Q: How does a small protein grip a surface where greasy side chains, which offer little sense of direction, lie beside polar groups that need well-placed partners? That is the problem at this site on a STAS/SEC14 domain-containing protein from Christiangramia.

The target sequence is MTTKEIDLDFGKVIIHKNILIAKLNEGILFDVESNRKLLDLGKEIFKGEDYGYISHRVNSYAVDPMVYFESANVRNLKAIAVVSYNEFTRKNAEMVERNFYKDPENAFGVFVTLEEAVAWMLTKF

The starting 88-residue minibinder is MSEPDEILFPYVKAFFSAENDTQADKLFELVINYLDEHKDRLSKESLKEVAEELEKAEKENEDYLKGFPRLKERFKELIEELEELIER

Predicted starting complex, target first:
């Protein structure tokens, strides 16, 4: 199967190739506990192989900044992308979130469309 | 720089990245919970540094706060609370 959909209590996840795509629920606080569930899912599915994560920000939610510190320490999480049609959301990702990752030019990207993010991310493997 | 300053600063920065009142309320609670948990361990110098950073952020984000009057009021109240703690 090339695409798998997984429901979590805080959002939906799509697995596409070596990419975990998350669409989180409106109005939540995405915290360390919830992020650990996503990281555990990546570990289970990709079994230590390099993978990418796309935050598909269709909905509006708050993020506990401590999640960024934890994600930055995952060795086989090769690339992280933020996808949003909202210019303010993309500007915040560029100005704030990028700084938590050690190799921001090669490991972090911000995009308007999911298709752009997927194409970019597949170049990282 | 003390450990509390290193942790509190990301929470404050996240608060100013809020896109709406719901996000701001949740992120403000992270700031308040951190301070409530650690306030007896923070030096007056650390509290003063935090208050100065918040005052600077308020000035730098004046247009942002103007669009969210309730957030502006909450932010001002936070600064006043810190200043009261400094003087205790």
């Amino acid at each position: 199967m090339t695409t798998k959909e997984i429901d979590l209590d805080f959002g939906k996840v799509i697995i596409h190739k070596n990419i975990l795509i998350a669409k989180l629920n409106e109005g939540i606080l995405f915290d360390v506990e919830s992020n650990r569930k996503l990281l555990d899912l990546g570990k289970e599915i990709f079994k230590g192989e390099d993978y990418g994560y796309i935050s598909h920000r269709v909905n509006s939610y708050a993020v506990d900044p401590m999640v960024y510190f934890e994600s930055a320490n995952v060795r086989n999480l090769k690339a992280i992308a933020v996808v949003s049609y909202n210019e303010f959301t993309r500007k915040n990702a560029e100005m704030v979130e990028r700084n938590f990752y050690k190799d921001p030019e090669n490991a972090f990207g911000v995009f308007v469309t999911l298709e752009e993010a997927v194409a970019w991310m597949l170049t990282k493997f | 720089m003390s450990e509390p300053d290193e942790i509190l600063f990301p929470y404050v920065k996240a608060f100013f990245s809020a896109e709406n009142d719901t996000q701001a309320d949740k992120l403000f609670e992270l700031v308040i919970n951190y301070l409530d948990e650690h306030k007896d361990r923070l030096s007056k110098e650390s509290l003063k540094e935090v208050a100065e950073e918040l005052e600077k952020a308020e000035k730098e984000n004046e247009d942002y706060l103007k669009g969210f009057p309730r957030l502006k009021e909450r932010f001002k109240e936070l600064i006043e609370e810190l200043e009261e703690l400094i003087e205790r």

A: The target's helices present Pro65, Met66, Phe69 and Phe88 alongside polar Thr89 and Asn92, while its loops offer Leu29, Ser60 and Ala62. Each mutant is compared with the parent sequence, meaning the best design so far. All structures and binding effects here are computed, and none is measured.

Q: What does p.Gln23Met/p.Lys26Phe do in the binder's second helix?

A: Gln23 hydrogen-bonds to target Ser60 and the Tyr61 backbone, while Lys26 lies against target Ile28, Leu29 and Ala62. Predicted binding is far weaker, and no reliable pose emerges. Methionine cannot reproduce those hydrogen bonds, but either change could be responsible.

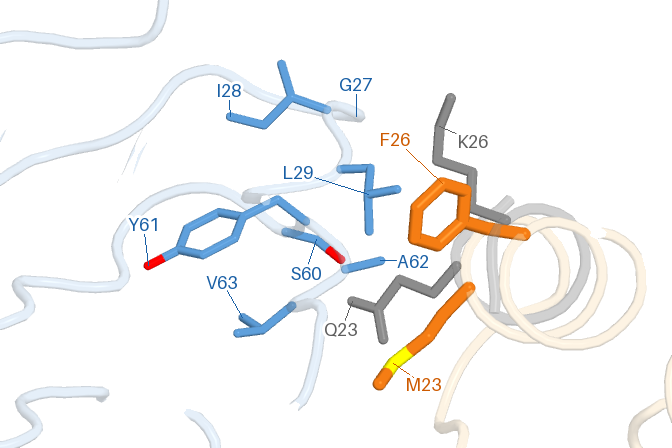
The p.Gln23Met/p.Lys26Phe mutant is overlaid on the parent pose, with old side chains gray, new ones orange and target residues, including Leu29 and Ser60, blue. Here and below, any dashes link polar atoms that lie close in one sampled model; the description keeps to bonds found in a majority of the models.

Q: And p.Phe68Tyr, in a binder loop?

A: Phe68 has no lasting target contact. The mutant is far superior by the score and becomes the parent sequence. Tyr68 also lacks a steady partner, but binder Ile7 now meets target Met66, and binder Phe16 meets target Met95. The benefit may be indirect.

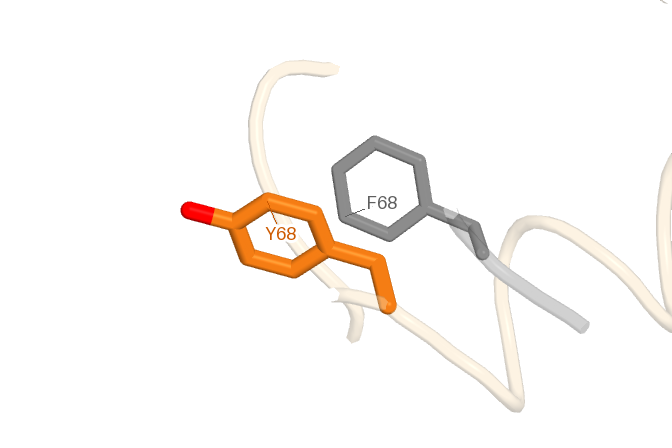
The p.Phe68Tyr change appears with no target residue close enough to draw.

Q: What about p.Glu19Ala?

A: This loop glutamate rests against target Phe88 and Thr89 and hydrogen-bonds to the latter. The predicted effect is strongly negative. Alanine holds neither contact, probably because it lacks both reach and a polar tip.

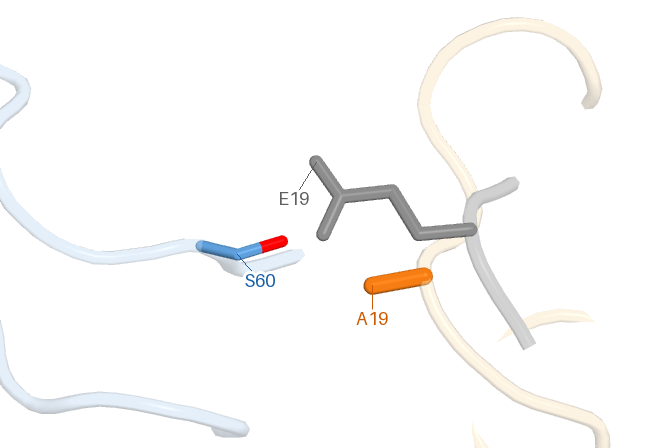
Target Ser60 is shown near p.Glu19Ala, with the old binder overlaid on the new pose.

Q: How does p.Tyr64His fare in the third helix?

A: Tyr64 only grazes target Phe88. The change is predicted to stabilize the complex and is kept. His64 settles against Phe88, although binder Phe16 leaves target Met95. The smaller ring may fit more comfortably.

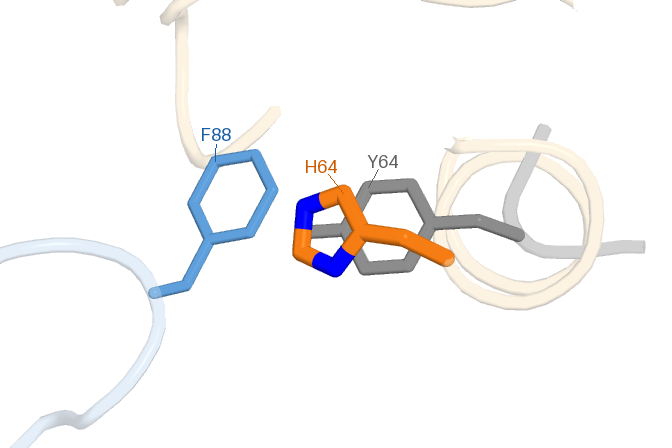
The p.Tyr64His change is shown beside target Phe88.

Q: Does p.Glu77Asp matter, in the fourth helix?

A: Glu77 has no regular partner on the target. Predicted binding is essentially unchanged, so the parent sequence stays. Aspartate keeps the charge and likewise makes no steady contact.

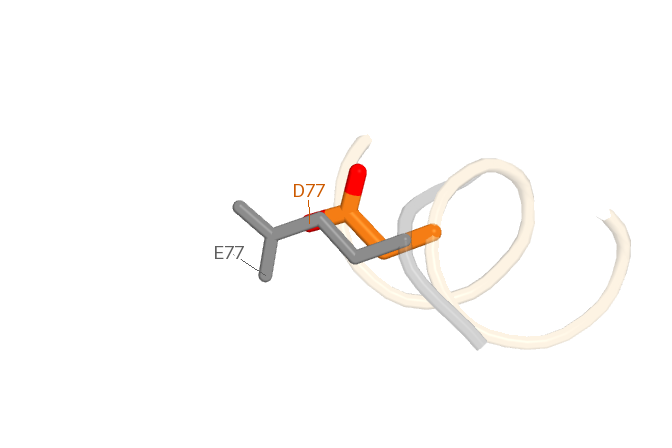
No target residue lies near enough to appear with p.Glu77Asp.

Q: What happens with p.Ala14Gly in the first helix?

A: Ala14 sits against target Pro65. This mutant is inferior by the score. Glycine scarcely reaches Pro65, which binder Pro10 also loses, though binder Asn61 gains a hydrogen bond to target Lys91. The methyl group probably supplies nonpolar contact and steadies the helix.

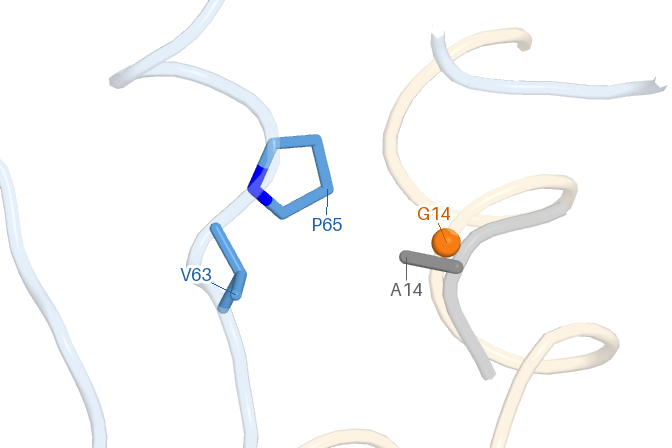
Target Val63 and Pro65 accompany p.Ala14Gly.

Q: And p.Glu19Asn?

A: Glu19 still touches target Phe88 and bonds to Thr89. The change is predicted to destabilize the complex greatly. Asparagine retains only Phe88, and contacts shift elsewhere, with binder Gln23 leaving target Ala62. Polarity alone seems insufficient without glutamate's length or charge.

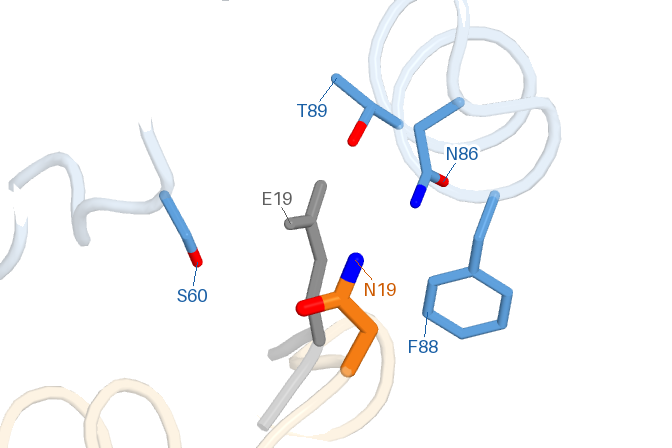
The p.Glu19Asn change is drawn with target Ser60, Asn86, Phe88 and Thr89.

Q: What comes of p.Pro10Ile?

A: Pro10, in the first helix, nestles against target Pro65, Phe69 and Phe100. The predicted effect is neutral, and proline stays. Isoleucine keeps those partners and adds target Met66, so an extra contact need not bring a gain.

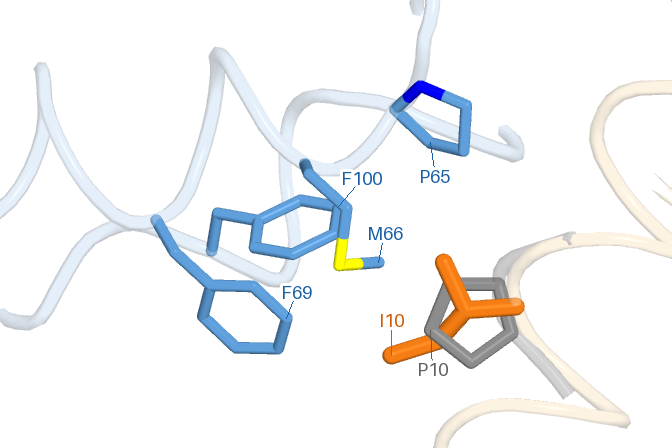
Target Pro65, Met66, Phe69 and Phe100 are shown around p.Pro10Ile.

Q: How about p.His64Trp?

A: His64 leans on target Phe88. With tryptophan, predicted binding is much weaker. The new ring finds no stable contact, and binder Ser17 stops packing against target Asn92. Tryptophan may be too bulky here.

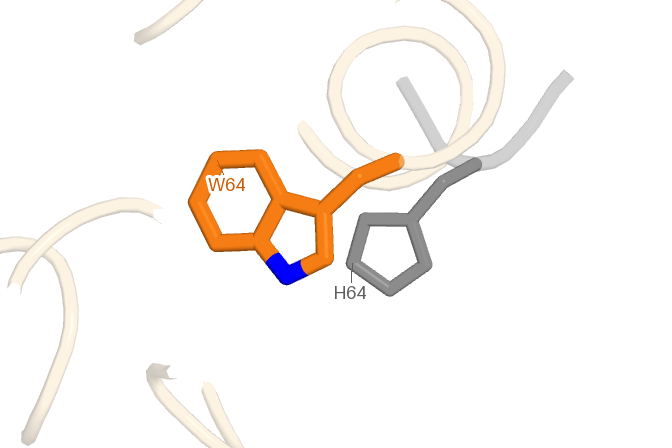
The old binder is overlaid on the p.His64Trp pose, with no target residue close enough to draw.

Q: What does p.Glu19Phe/p.His64Arg do?

A: Both original residues touch target Phe88, and Glu19 bonds to target Thr89. The pair is far inferior by the score. Phe19 contacts target Ser60, Phe88 and Thr89 without that bond, while Arg64 retains Phe88. Binder Ser17 also loses its backbone bond to target Asn92. Lost hydrogen bonds are a plausible cause, but neither change is isolated.

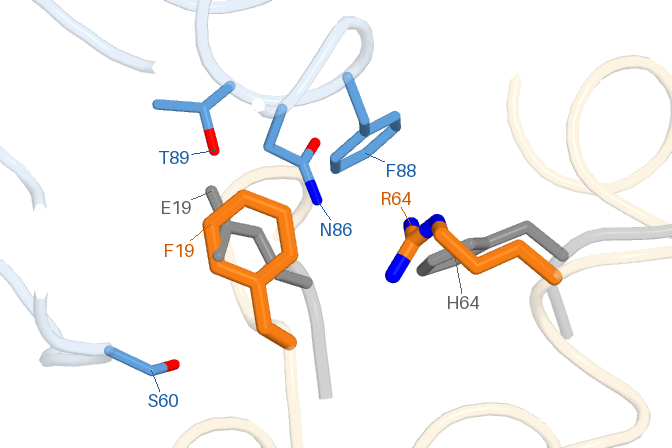
The p.Glu19Phe/p.His64Arg changes appear with target Ser60, Asn86, Phe88 and Thr89.

Q: And p.Asn61Thr, in the third helix?

A: Asn61 lies against target Phe88. The mutant is about level by the score and is not kept. Threonine has no persistent contact, suggesting that this one contributes little.

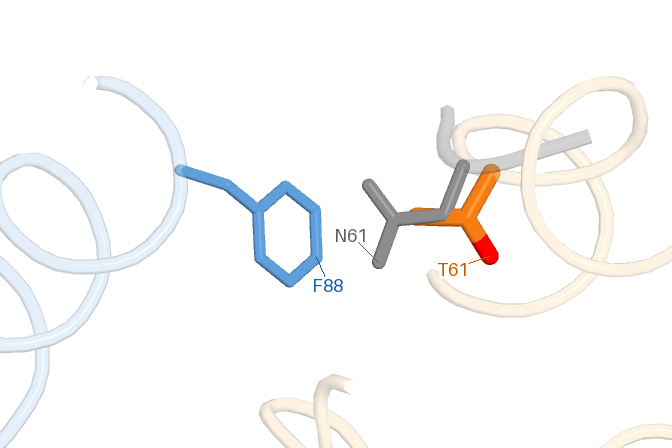
Target Phe88 is drawn beside p.Asn61Thr.

Q: What follows from p.Asn20Ser?

A: Asn20 hydrogen-bonds from a binder loop to target Ser60. The predicted effect is negative and large. Serine merely brushes Ser60, probably being too short to hold the bond.

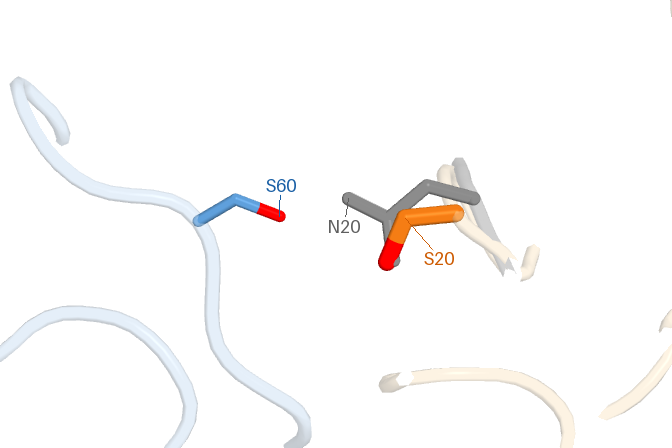
The p.Asn20Ser change is shown with target Ser60.

Q: How does p.Pro10Ala/p.Asn20Asp fare?

A: Pro10 touches target Pro65, Phe69 and Phe100, and Asn20 bonds to target Ser60. Predicted binding is stronger, and both changes enter the parent sequence. The new residues keep those contacts, while binder Glu19 leaves target Phe88. Alanine may suit the helix, and aspartate preserves asparagine's reach, but the contacts do not explain the gain or assign it to either.

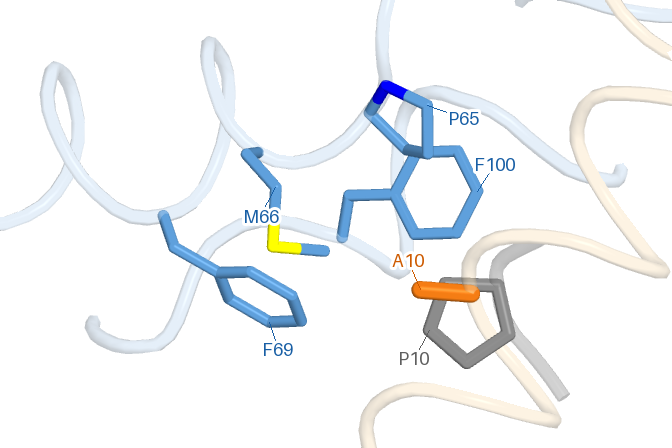
The p.Pro10Ala change appears with target Pro65, Met66, Phe69 and Phe100.

Q: What about p.Ile7Asp in the first helix?

A: Ile7 rests on target Met66. Predicted binding hardly moves, so isoleucine remains. Aspartate still meets Met66, while binder Glu19 gives up packing on target Thr89 and gains a hydrogen bond to target Asn86. Position 7 appears tolerant.

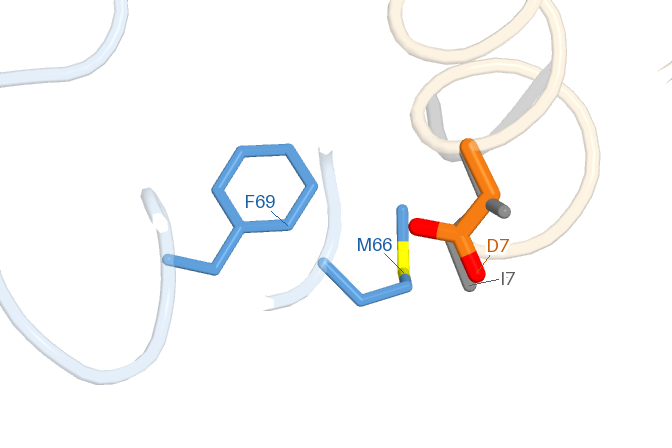
Target Met66 and Phe69 are drawn with p.Ile7Asp.

Q: And p.Ser17Asn/p.Leu27Phe?

A: Ser17, in the first helix, touches target Asn92 and makes a backbone hydrogen bond to it. Leu27, in the second, meets target Ala62. Together the changes are predicted to destabilize the complex severely. Both partners remain, but the bond disappears, binder Ala10 loses target Pro65 and Phe69, and binder Lys26 loses target Leu29. Added bulk at either position may displace the binder.

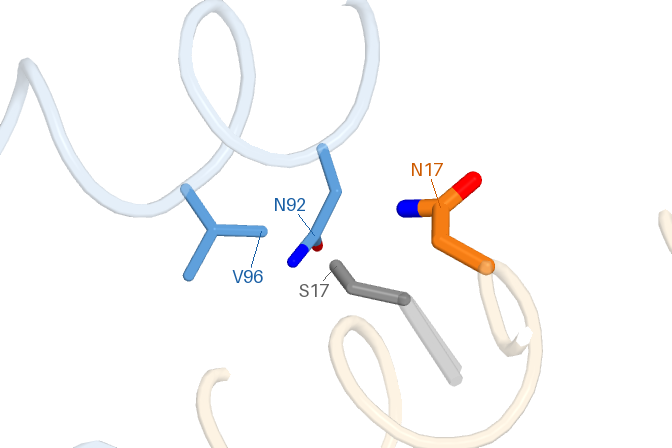
The p.Ser17Asn change is shown near target Asn92 and Val96.

Q: What does p.Ser17Gly do?

A: Ser17 both packs against and bonds to target Asn92. The predicted effect is negligible, and serine is retained. Glycine loses the packing but keeps the backbone bond, which suggests that the side chain is dispensable.

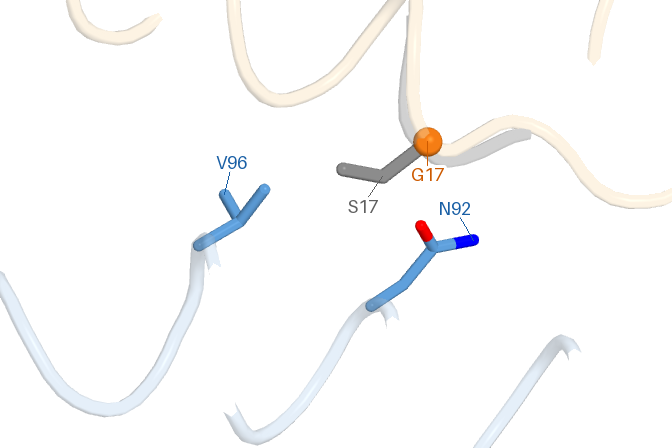
Target Asn92 and Val96 accompany p.Ser17Gly.

Q: Which design comes out best overall?

A: It carries p.Pro10Ala/p.Asn20Asp/p.Tyr64His/p.Phe68Tyr, is far superior to the start by the score, and has a confidently predicted interface.

Its sequence is MSEPDEILFAYVKAFFSAEDDTQADKLFELVINYLDEHKDRLSKESLKEVAEELEKAEKENEDHLKGYPRLKERFKELIEELEELIER

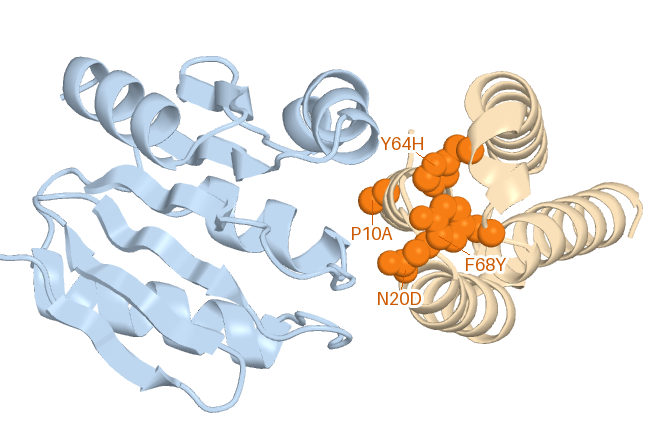
The whole complex shows the target in pale blue and the binder in pale orange, with side chains that differ from the start as orange spheres.

Q: So what does this target want from a binder?

A: The predictions favor polar groups with the reach to meet its hydroxyls: binder Glu19 for target Thr89, and Asp20 or Asn20 for target Ser60. Binder Gln23 also bonds to Ser60, though its separate contribution is untested.

Around these, they favor snug nonpolar contact. Binder Ala10, Tyr11 and Ala14 cover the target's Pro65 patch, while binder Lys26, Leu27 and Leu30 line the target loops bearing Leu29 and Ala62. Histidine at binder position 64 suits target Phe88, and tyrosine at 68 helps without steady contact. Binder positions 7, 10, 61 and 77 allow some variation.

The predictions argue against shortening Glu19, or using serine at 20, glycine at 14 or tryptophan at 64. They also disfavor the paired changes that introduce phenylalanine at 19, 26 or 27. Position 17 appears best kept small, with its backbone bond to target Asn92 intact.